This site on bacterial tRNA-(guanine-N1)-methyltransferase posed a mixed chemical problem. Built mostly from loops, it set aromatic and aliphatic side chains between histidines on one side and acidic residues on the other, so a binder had to cover a greasy patch while accommodating its polar borders. The starting design, an 88-residue minibinder, met it with its second and third helices.

Target sequence: MIPAYPLGVHILLARVDDSVYALSGKCIHMACPLYMGILKGDILTCPCHDWQYNIRTGEFLDAAELILEKYKLKSENGKLYILLTKEEPK

Starting design: PPKGDPDSPAAQRLFAFIDRQREFARELIRNGMNDPQVQLFRQFHEIAARSLREGEAPDSPRIQRLAEILQTIHDELRAALERHLANQ

The predicted pose of the binder on its target:
């Protein structure tokens, strides 16, 4: 897992099998840096208080109503790009 | 998720615990604390209350975990409230 900070947005990049996921890099609980945690299978564990997320969906395992922001990825010319726009306006 | 009776004594004890968290959230807001941790705390006690009303067993691992999370956030926010009041 590696952190990225495009335009100051904290993002976690993680590979699971042959897929790469981009999620919010901050734990919902206390904003601990998720890249310092443990990824085992599909389960991302925060290093501070062991909050666990499904890496594919961003869902908090104990309450699926809480979801880490997901970001779209695009690959062009061997470079990986993170799309920071959401589908719905805020 | 495991199912239980929301009118059982175990469920009622958890509802009472959740009501105490709701009252603490009101206290935080009355003291001018409305930061993201207070909003998260409110989300958690409403999630727990809804799950119990919908019949999730009070002794289910998920419900017990939610109660533990609520207590942890409560304690963090109580310490934060003490610091807030000390700065008044």

Nothing here rests on binding measurements; every structure and effect was predicted. Each variant was built on the running best and compared with it.

## Position 44

With leucine in place of Phe44 in the binder's second helix, predicted affinity was much higher. Phenylalanine had lain against target Trp51, Phe60 and Leu66; leucine gave up only Phe60. Meanwhile binder Leu40 reached Trp51, and binder Arg62 and Leu66 packed against target Asp62. The smaller side chain probably let both helices settle closer. This became the running best.

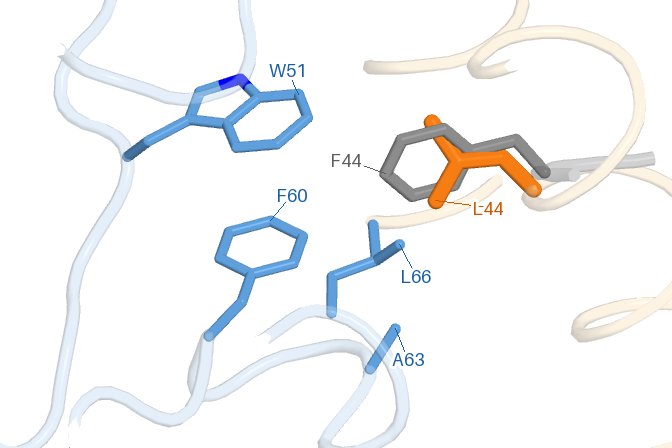
Leucine (orange) in place of Phe44 (gray), with target Trp51, Phe60, Ala63 and Leu66 in blue. Here and below, any dashes link polar atoms that lie close in one sampled model; the discussion ignores those that don't recur across predictions.

## Positions 47 and 73

Histidine in place of Ile47, with tyrosine in place of Ile73, was expected to hurt badly. The isoleucines had covered target Ala63 and Glu65, and His29, respectively. No reliable binding arrangement emerged, so neither of the bulkier, more polar replacements could be singled out.

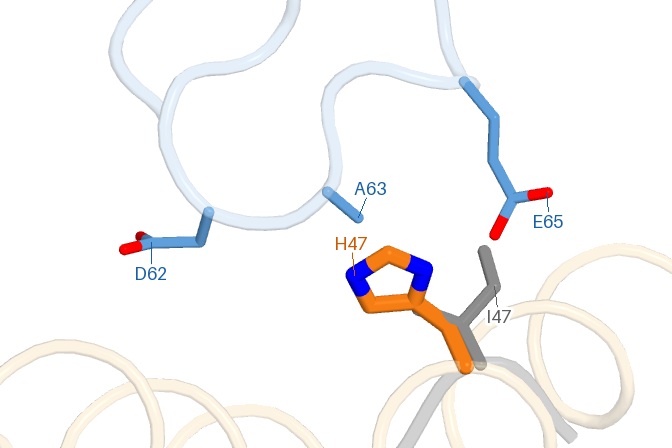
Histidine in place of Ile47, near target Asp62, Ala63 and Glu65.

## Positions 37 and 77

Histidine in place of Gln37 and asparagine in place of Leu77 were together predicted to be advantageous. Glutamine had only grazed target His29 and Met30, whereas histidine packed against both and hydrogen-bonded to the His29 backbone. Binder Ile73 also reached target Trp51. Position 77 made no lasting contact either way, making histidine the likelier, though unproven, contributor. Both mutations were kept.

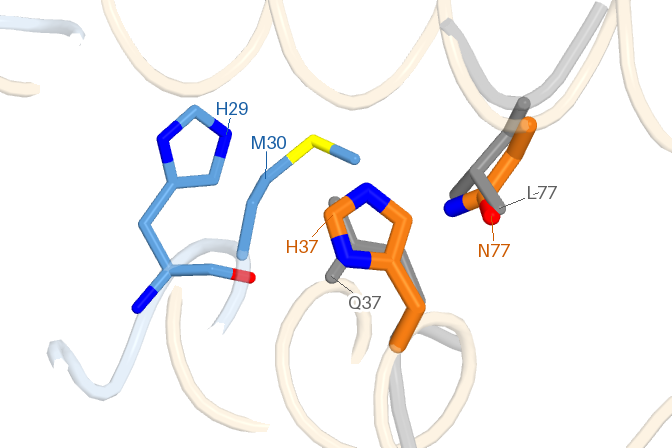
Histidine in place of Gln37 and asparagine in place of Leu77, with target His29 and Met30.

## Positions 37 and 43

Predicted affinity was far lower with aspartate in place of His37 and arginine in place of Gln43. Arginine improved on glutamine's glancing contact with target Leu66 and hydrogen-bonded to the target Glu65 backbone. Aspartate, however, left target His29 and Met30, and binder Ile73 lost Trp51. A short carboxylate seemed a poor substitute for the ring.

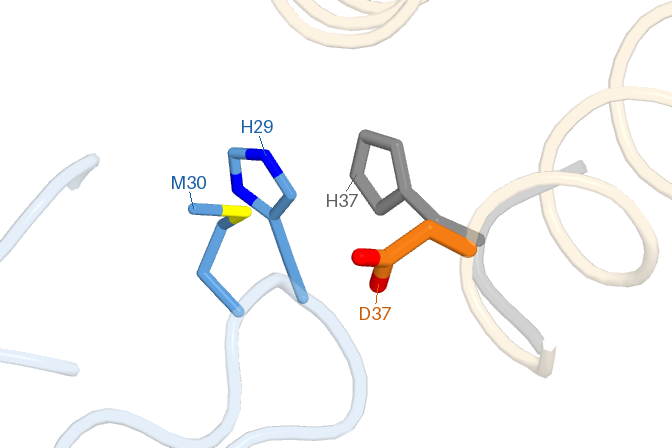
Aspartate in place of His37, with target His29 and Met30.

## Positions 68 and 70

Glutamine in place of Glu68, alongside isoleucine in place of Leu70, was predicted to be tolerated, with essentially no change. Neither third-helix position engaged the target steadily, before or after. The running best stood.

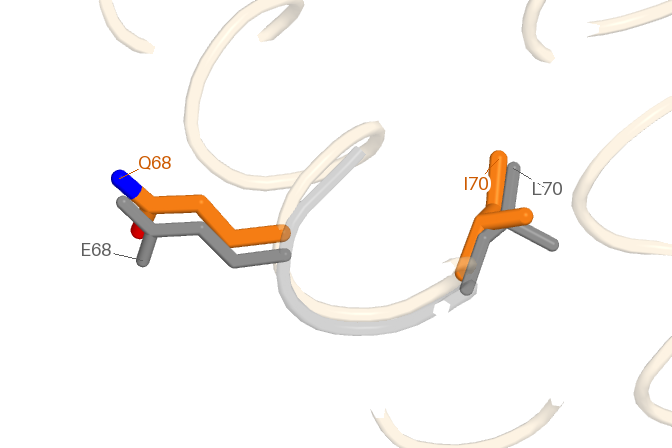
Glutamine in place of Glu68 and isoleucine in place of Leu70, with no target residue close enough to draw.

## Positions 62 and 76

Lysine in place of Arg62 and tyrosine in place of Glu76, both in the third helix, were predicted to be very harmful. Lysine kept the charge but lost arginine's hydrogen bond to the target Asp62 backbone. Tyrosine traded glutamate's hydrogen bond to target His29 for packing on Met30, and binder His37 also let go of His29. Both polar borders had apparently loosened.

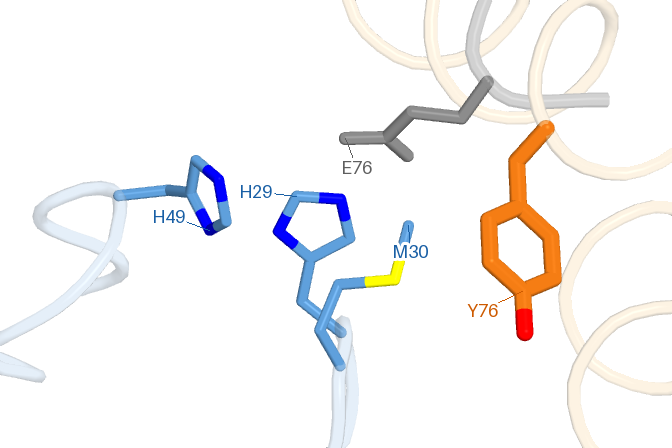
Tyrosine in place of Glu76, near target His29, Met30 and His49.

## Position 37

Tyrosine in place of His37 was expected to hurt considerably. It still packed on target His29 and Met30, but hydrogen-bonded to His29 itself instead of its backbone. Binder Glu76 lost its own bond to that histidine, and Ile73 lost target Trp51. The longer ring may have displaced a better partner.

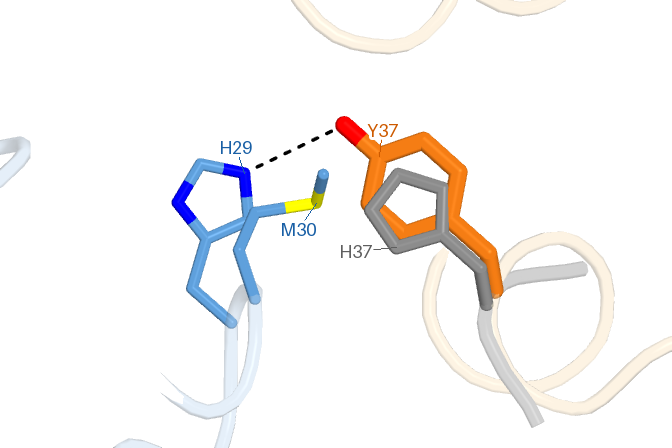
Tyrosine in place of His37, beside target His29 and Met30.

## Position 62

For histidine in place of Arg62, predicted affinity was much lower. The hydrogen bond to the target Asp62 backbone survived, but neither this residue nor binder Leu66 still packed there, and binder His37 lost its backbone bond. Shorter and mostly neutral, histidine perhaps made the bond only by shifting the binder.

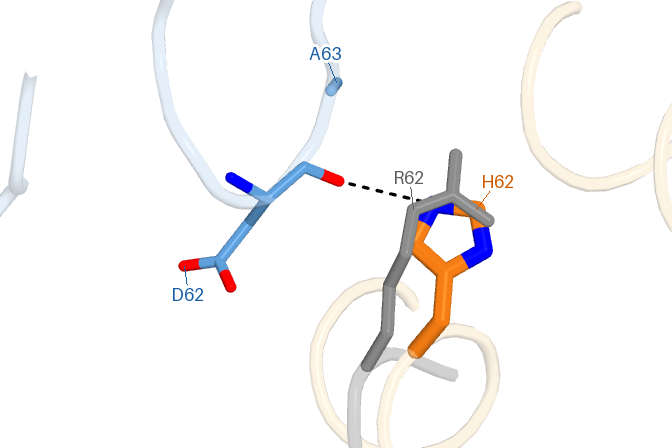
Histidine in place of Arg62, beside target Asp62 and Ala63.

## Positions 69 and 76

A variant with tryptophan in place of Ile69 and isoleucine in place of Glu76 was predicted to be severely damaging. Ile69 had touched target Trp51 and Phe60; the larger tryptophan met only Trp51. Ile76 packed on target Met30 but could not hydrogen-bond to His29. Binder His37 and Leu40 lost target His29 and Ile28, respectively, suggesting a disturbance that spread to the second helix.

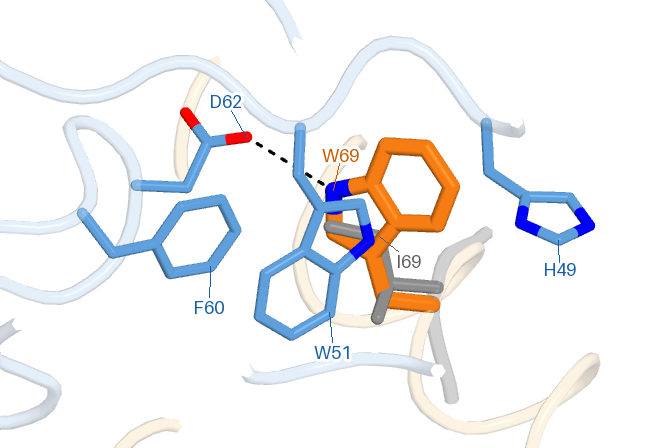
Tryptophan in place of Ile69, near target His49, Trp51, Phe60 and Asp62.

## Position 65

Histidine in place of the binder's Arg65 was predicted to be harmful. Packing on target Asp62 remained, but the salt bridge became a hydrogen bond, presumably a weaker way to hold a carboxylate.

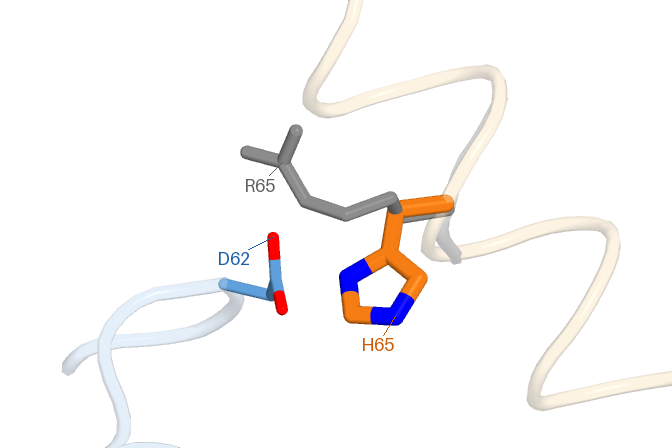
Histidine in place of Arg65, beside target Asp62.

## Positions 62 and 76

Combining histidine in place of Arg62 with tryptophan in place of Glu76 was expected to hurt greatly. The original residues had hydrogen-bonded to target Asp62 and His29; this variant could not be docked convincingly. Histidine had already fared poorly alone, leaving tryptophan's share unknown.

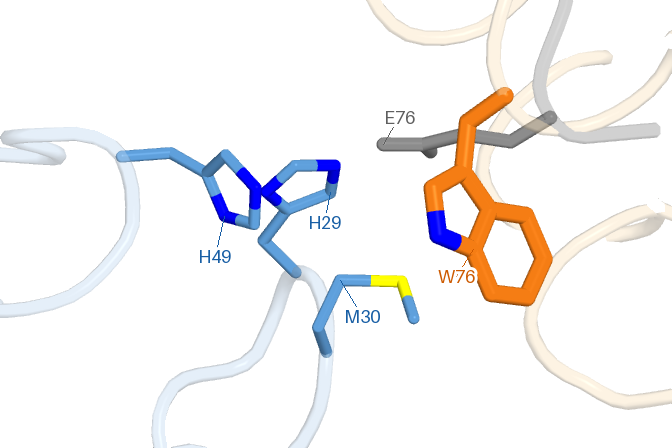
Tryptophan in place of Glu76, near target His29, Met30 and His49.

## Position 76

Aspartate in place of Glu76 left predicted affinity far lower. One methylene shorter, it merely brushed target His29 and Met30, without the hydrogen bond. Binder His37 stopped packing on His29, and Ile73 on target Trp51. Since the charge was unchanged, reach appeared to matter.

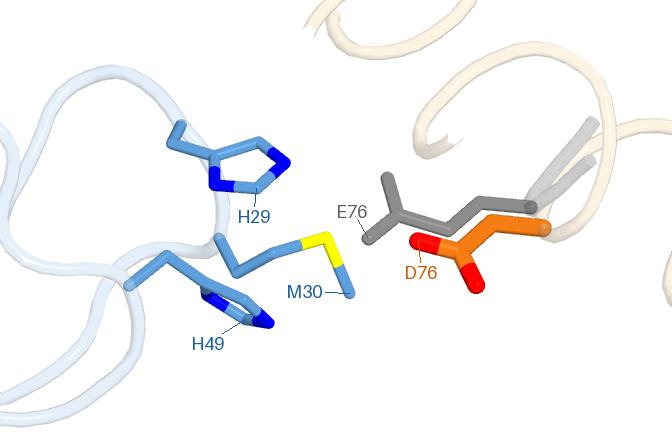
Aspartate in place of Glu76, near target His29, Met30 and His49.

## Positions 45 and 48

Glutamine in place of His45, paired with leucine in place of Ala48, was predicted to be helpful. Neither second-helix position held a steady target contact, before or after. Binder Ile47 gained target Leu66, while binder Arg62 stopped packing on Asp62 but kept its hydrogen bond. The contacts did not clearly explain the gain. Both mutations joined the running best.

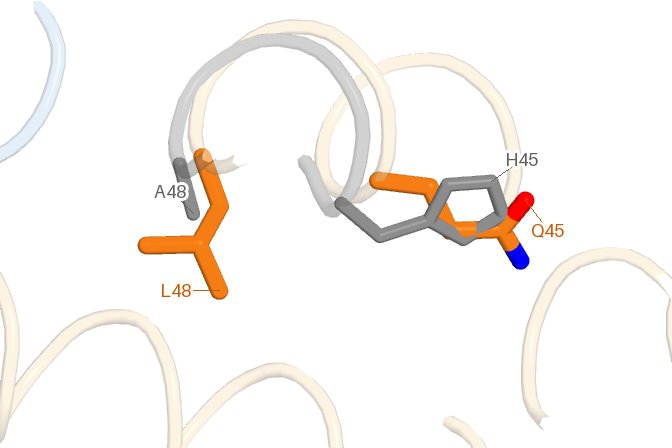
Glutamine in place of His45 and leucine in place of Ala48, with no target residue close enough to draw.

## Positions 40 and 76

Phenylalanine in place of Leu40 and methionine in place of Glu76 were predicted to be highly damaging, and no credible complex emerged. Leu40 had nestled among target Ile28, His29, Trp51 and Leu66, where a ring might not fit. Methionine also removed the carboxylate that had bonded to His29. Either could have been responsible.

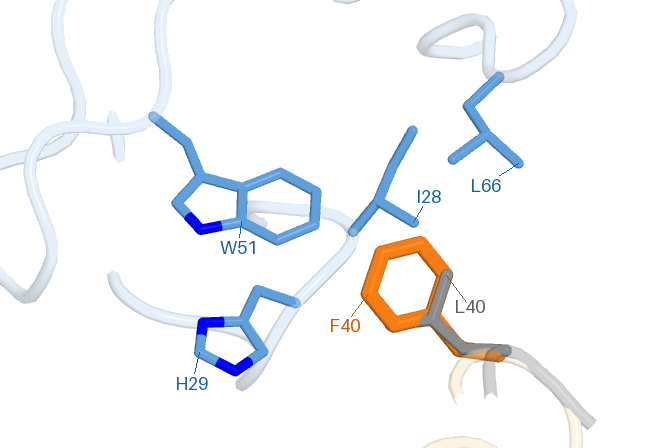
Phenylalanine in place of Leu40, among target Ile28, His29, Trp51 and Leu66.

## Positions 47 and 62

With leucine in place of Ile47 and glutamate in place of Arg62, predicted affinity was much lower. Leucine kept target Glu65 but lost Ala63 and Leu66. Glutamate made no stable contact, plausibly repelled by target Asp62. Binder Leu44 and Leu66 also lost their packing, though Ile69 reached Asp62.

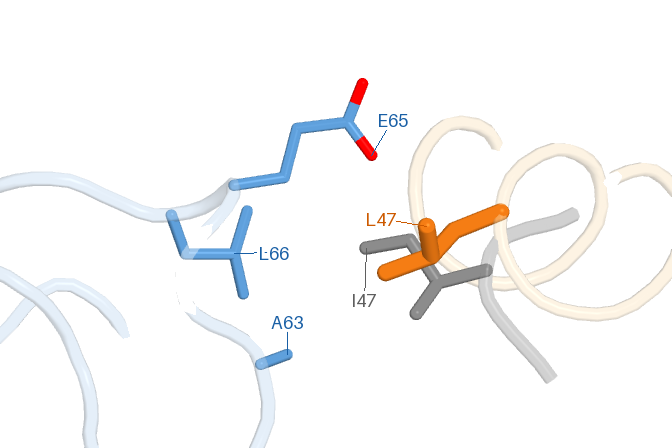
Leucine in place of Ile47, near target Ala63, Glu65 and Leu66.

## Positions 40 and 44

Phenylalanine in place of Leu40, with isoleucine in place of Leu44, was expected to hurt severely. Both leucines had packed on target Leu66, and the variant had no dependable placement. This echoed the earlier Phe40 variant and suggested crowding, although phenylalanine was never tried alone.

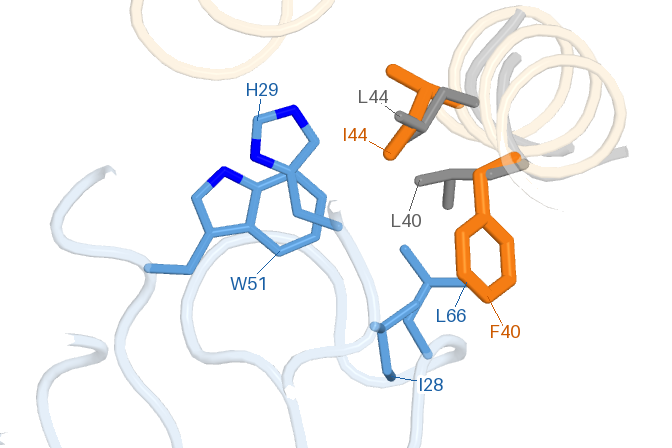
Phenylalanine in place of Leu40 and isoleucine in place of Leu44, with target Ile28, His29, Trp51 and Leu66.

## Position 62

Glutamine in place of Arg62 was predicted to be damaging. The backbone hydrogen bond to target Asp62 vanished, binder Ile69 took over from binder Leu66 against that residue, and Ile47 lost target Ala63. Histidine had kept the bond yet fared worse, so arginine's value probably also lay in its length and charge.

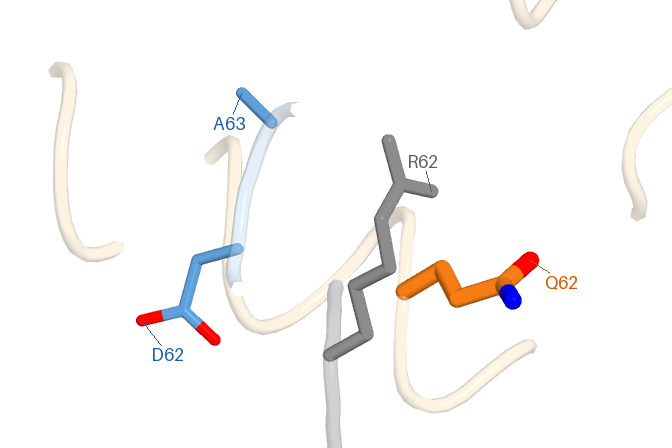
Glutamine in place of Arg62, near target Asp62 and Ala63.

## Positions 44 and 66

Isoleucine in place of Leu44 and alanine in place of the binder's Leu66 were predicted to be very harmful. Isoleucine still touched the target's Leu66, but alanine no longer reached target Asp62. Binder Ile69 picked up Asp62, while Ile73 lost target His29. Truncation may have unseated the third helix, though isoleucine's branching could also have contributed.

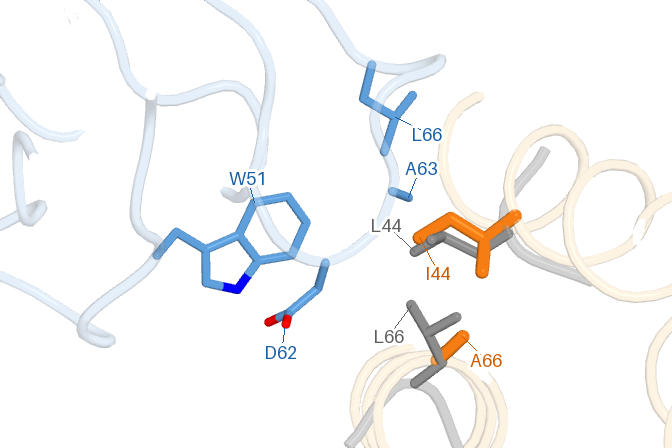
Isoleucine in place of Leu44 and alanine in place of Leu66, with target Trp51, Asp62, Ala63 and Leu66.

## What the target wanted

The overall best carried His37, Leu44, Gln45, Leu48 and Asn77. It had a confidently modelled interface and much higher predicted affinity than the start.

Final design: PPKGDPDSPAAQRLFAFIDRQREFARELIRNGMNDPHVQLFRQLQEILARSLREGEAPDSPRIQRLAEILQTIHDENRAALERHLANQ

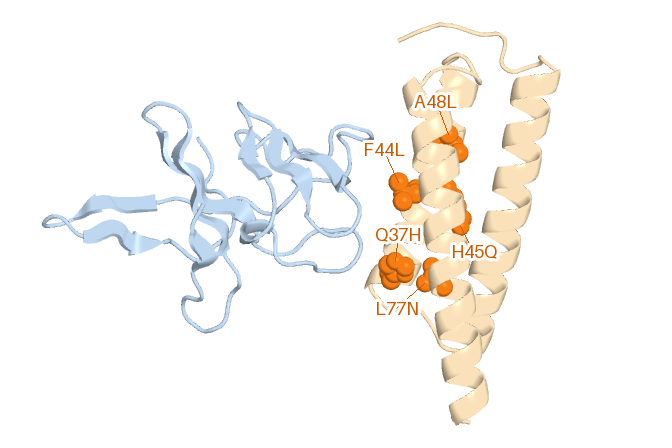
The final complex, with the target pale blue, the binder pale orange and side chains differing from the start as orange spheres.

The predictions favored medium-sized aliphatic side chains across the middle: binder Leu40, Leu44 and Ile47 around target Leu66, and Ile69 and Ile73 against target Trp51. Leucine beat phenylalanine at 44, and variants with rings at the other four positions fared badly, though always alongside a second mutation.

At the borders, they favored particular polar residues. Target His29 and Met30 were best served by a compact histidine at 37 and a full-length glutamate at 76. Target Asp62 was best served by arginines at 62 and 65, one bonding to its backbone and the other pairing with its charge, with binder Leu66 packed alongside. The changes to avoid, by these predictions, were adding bulk in the middle, shortening the glutamate and replacing either arginine, even where the substitute still made a hydrogen bond.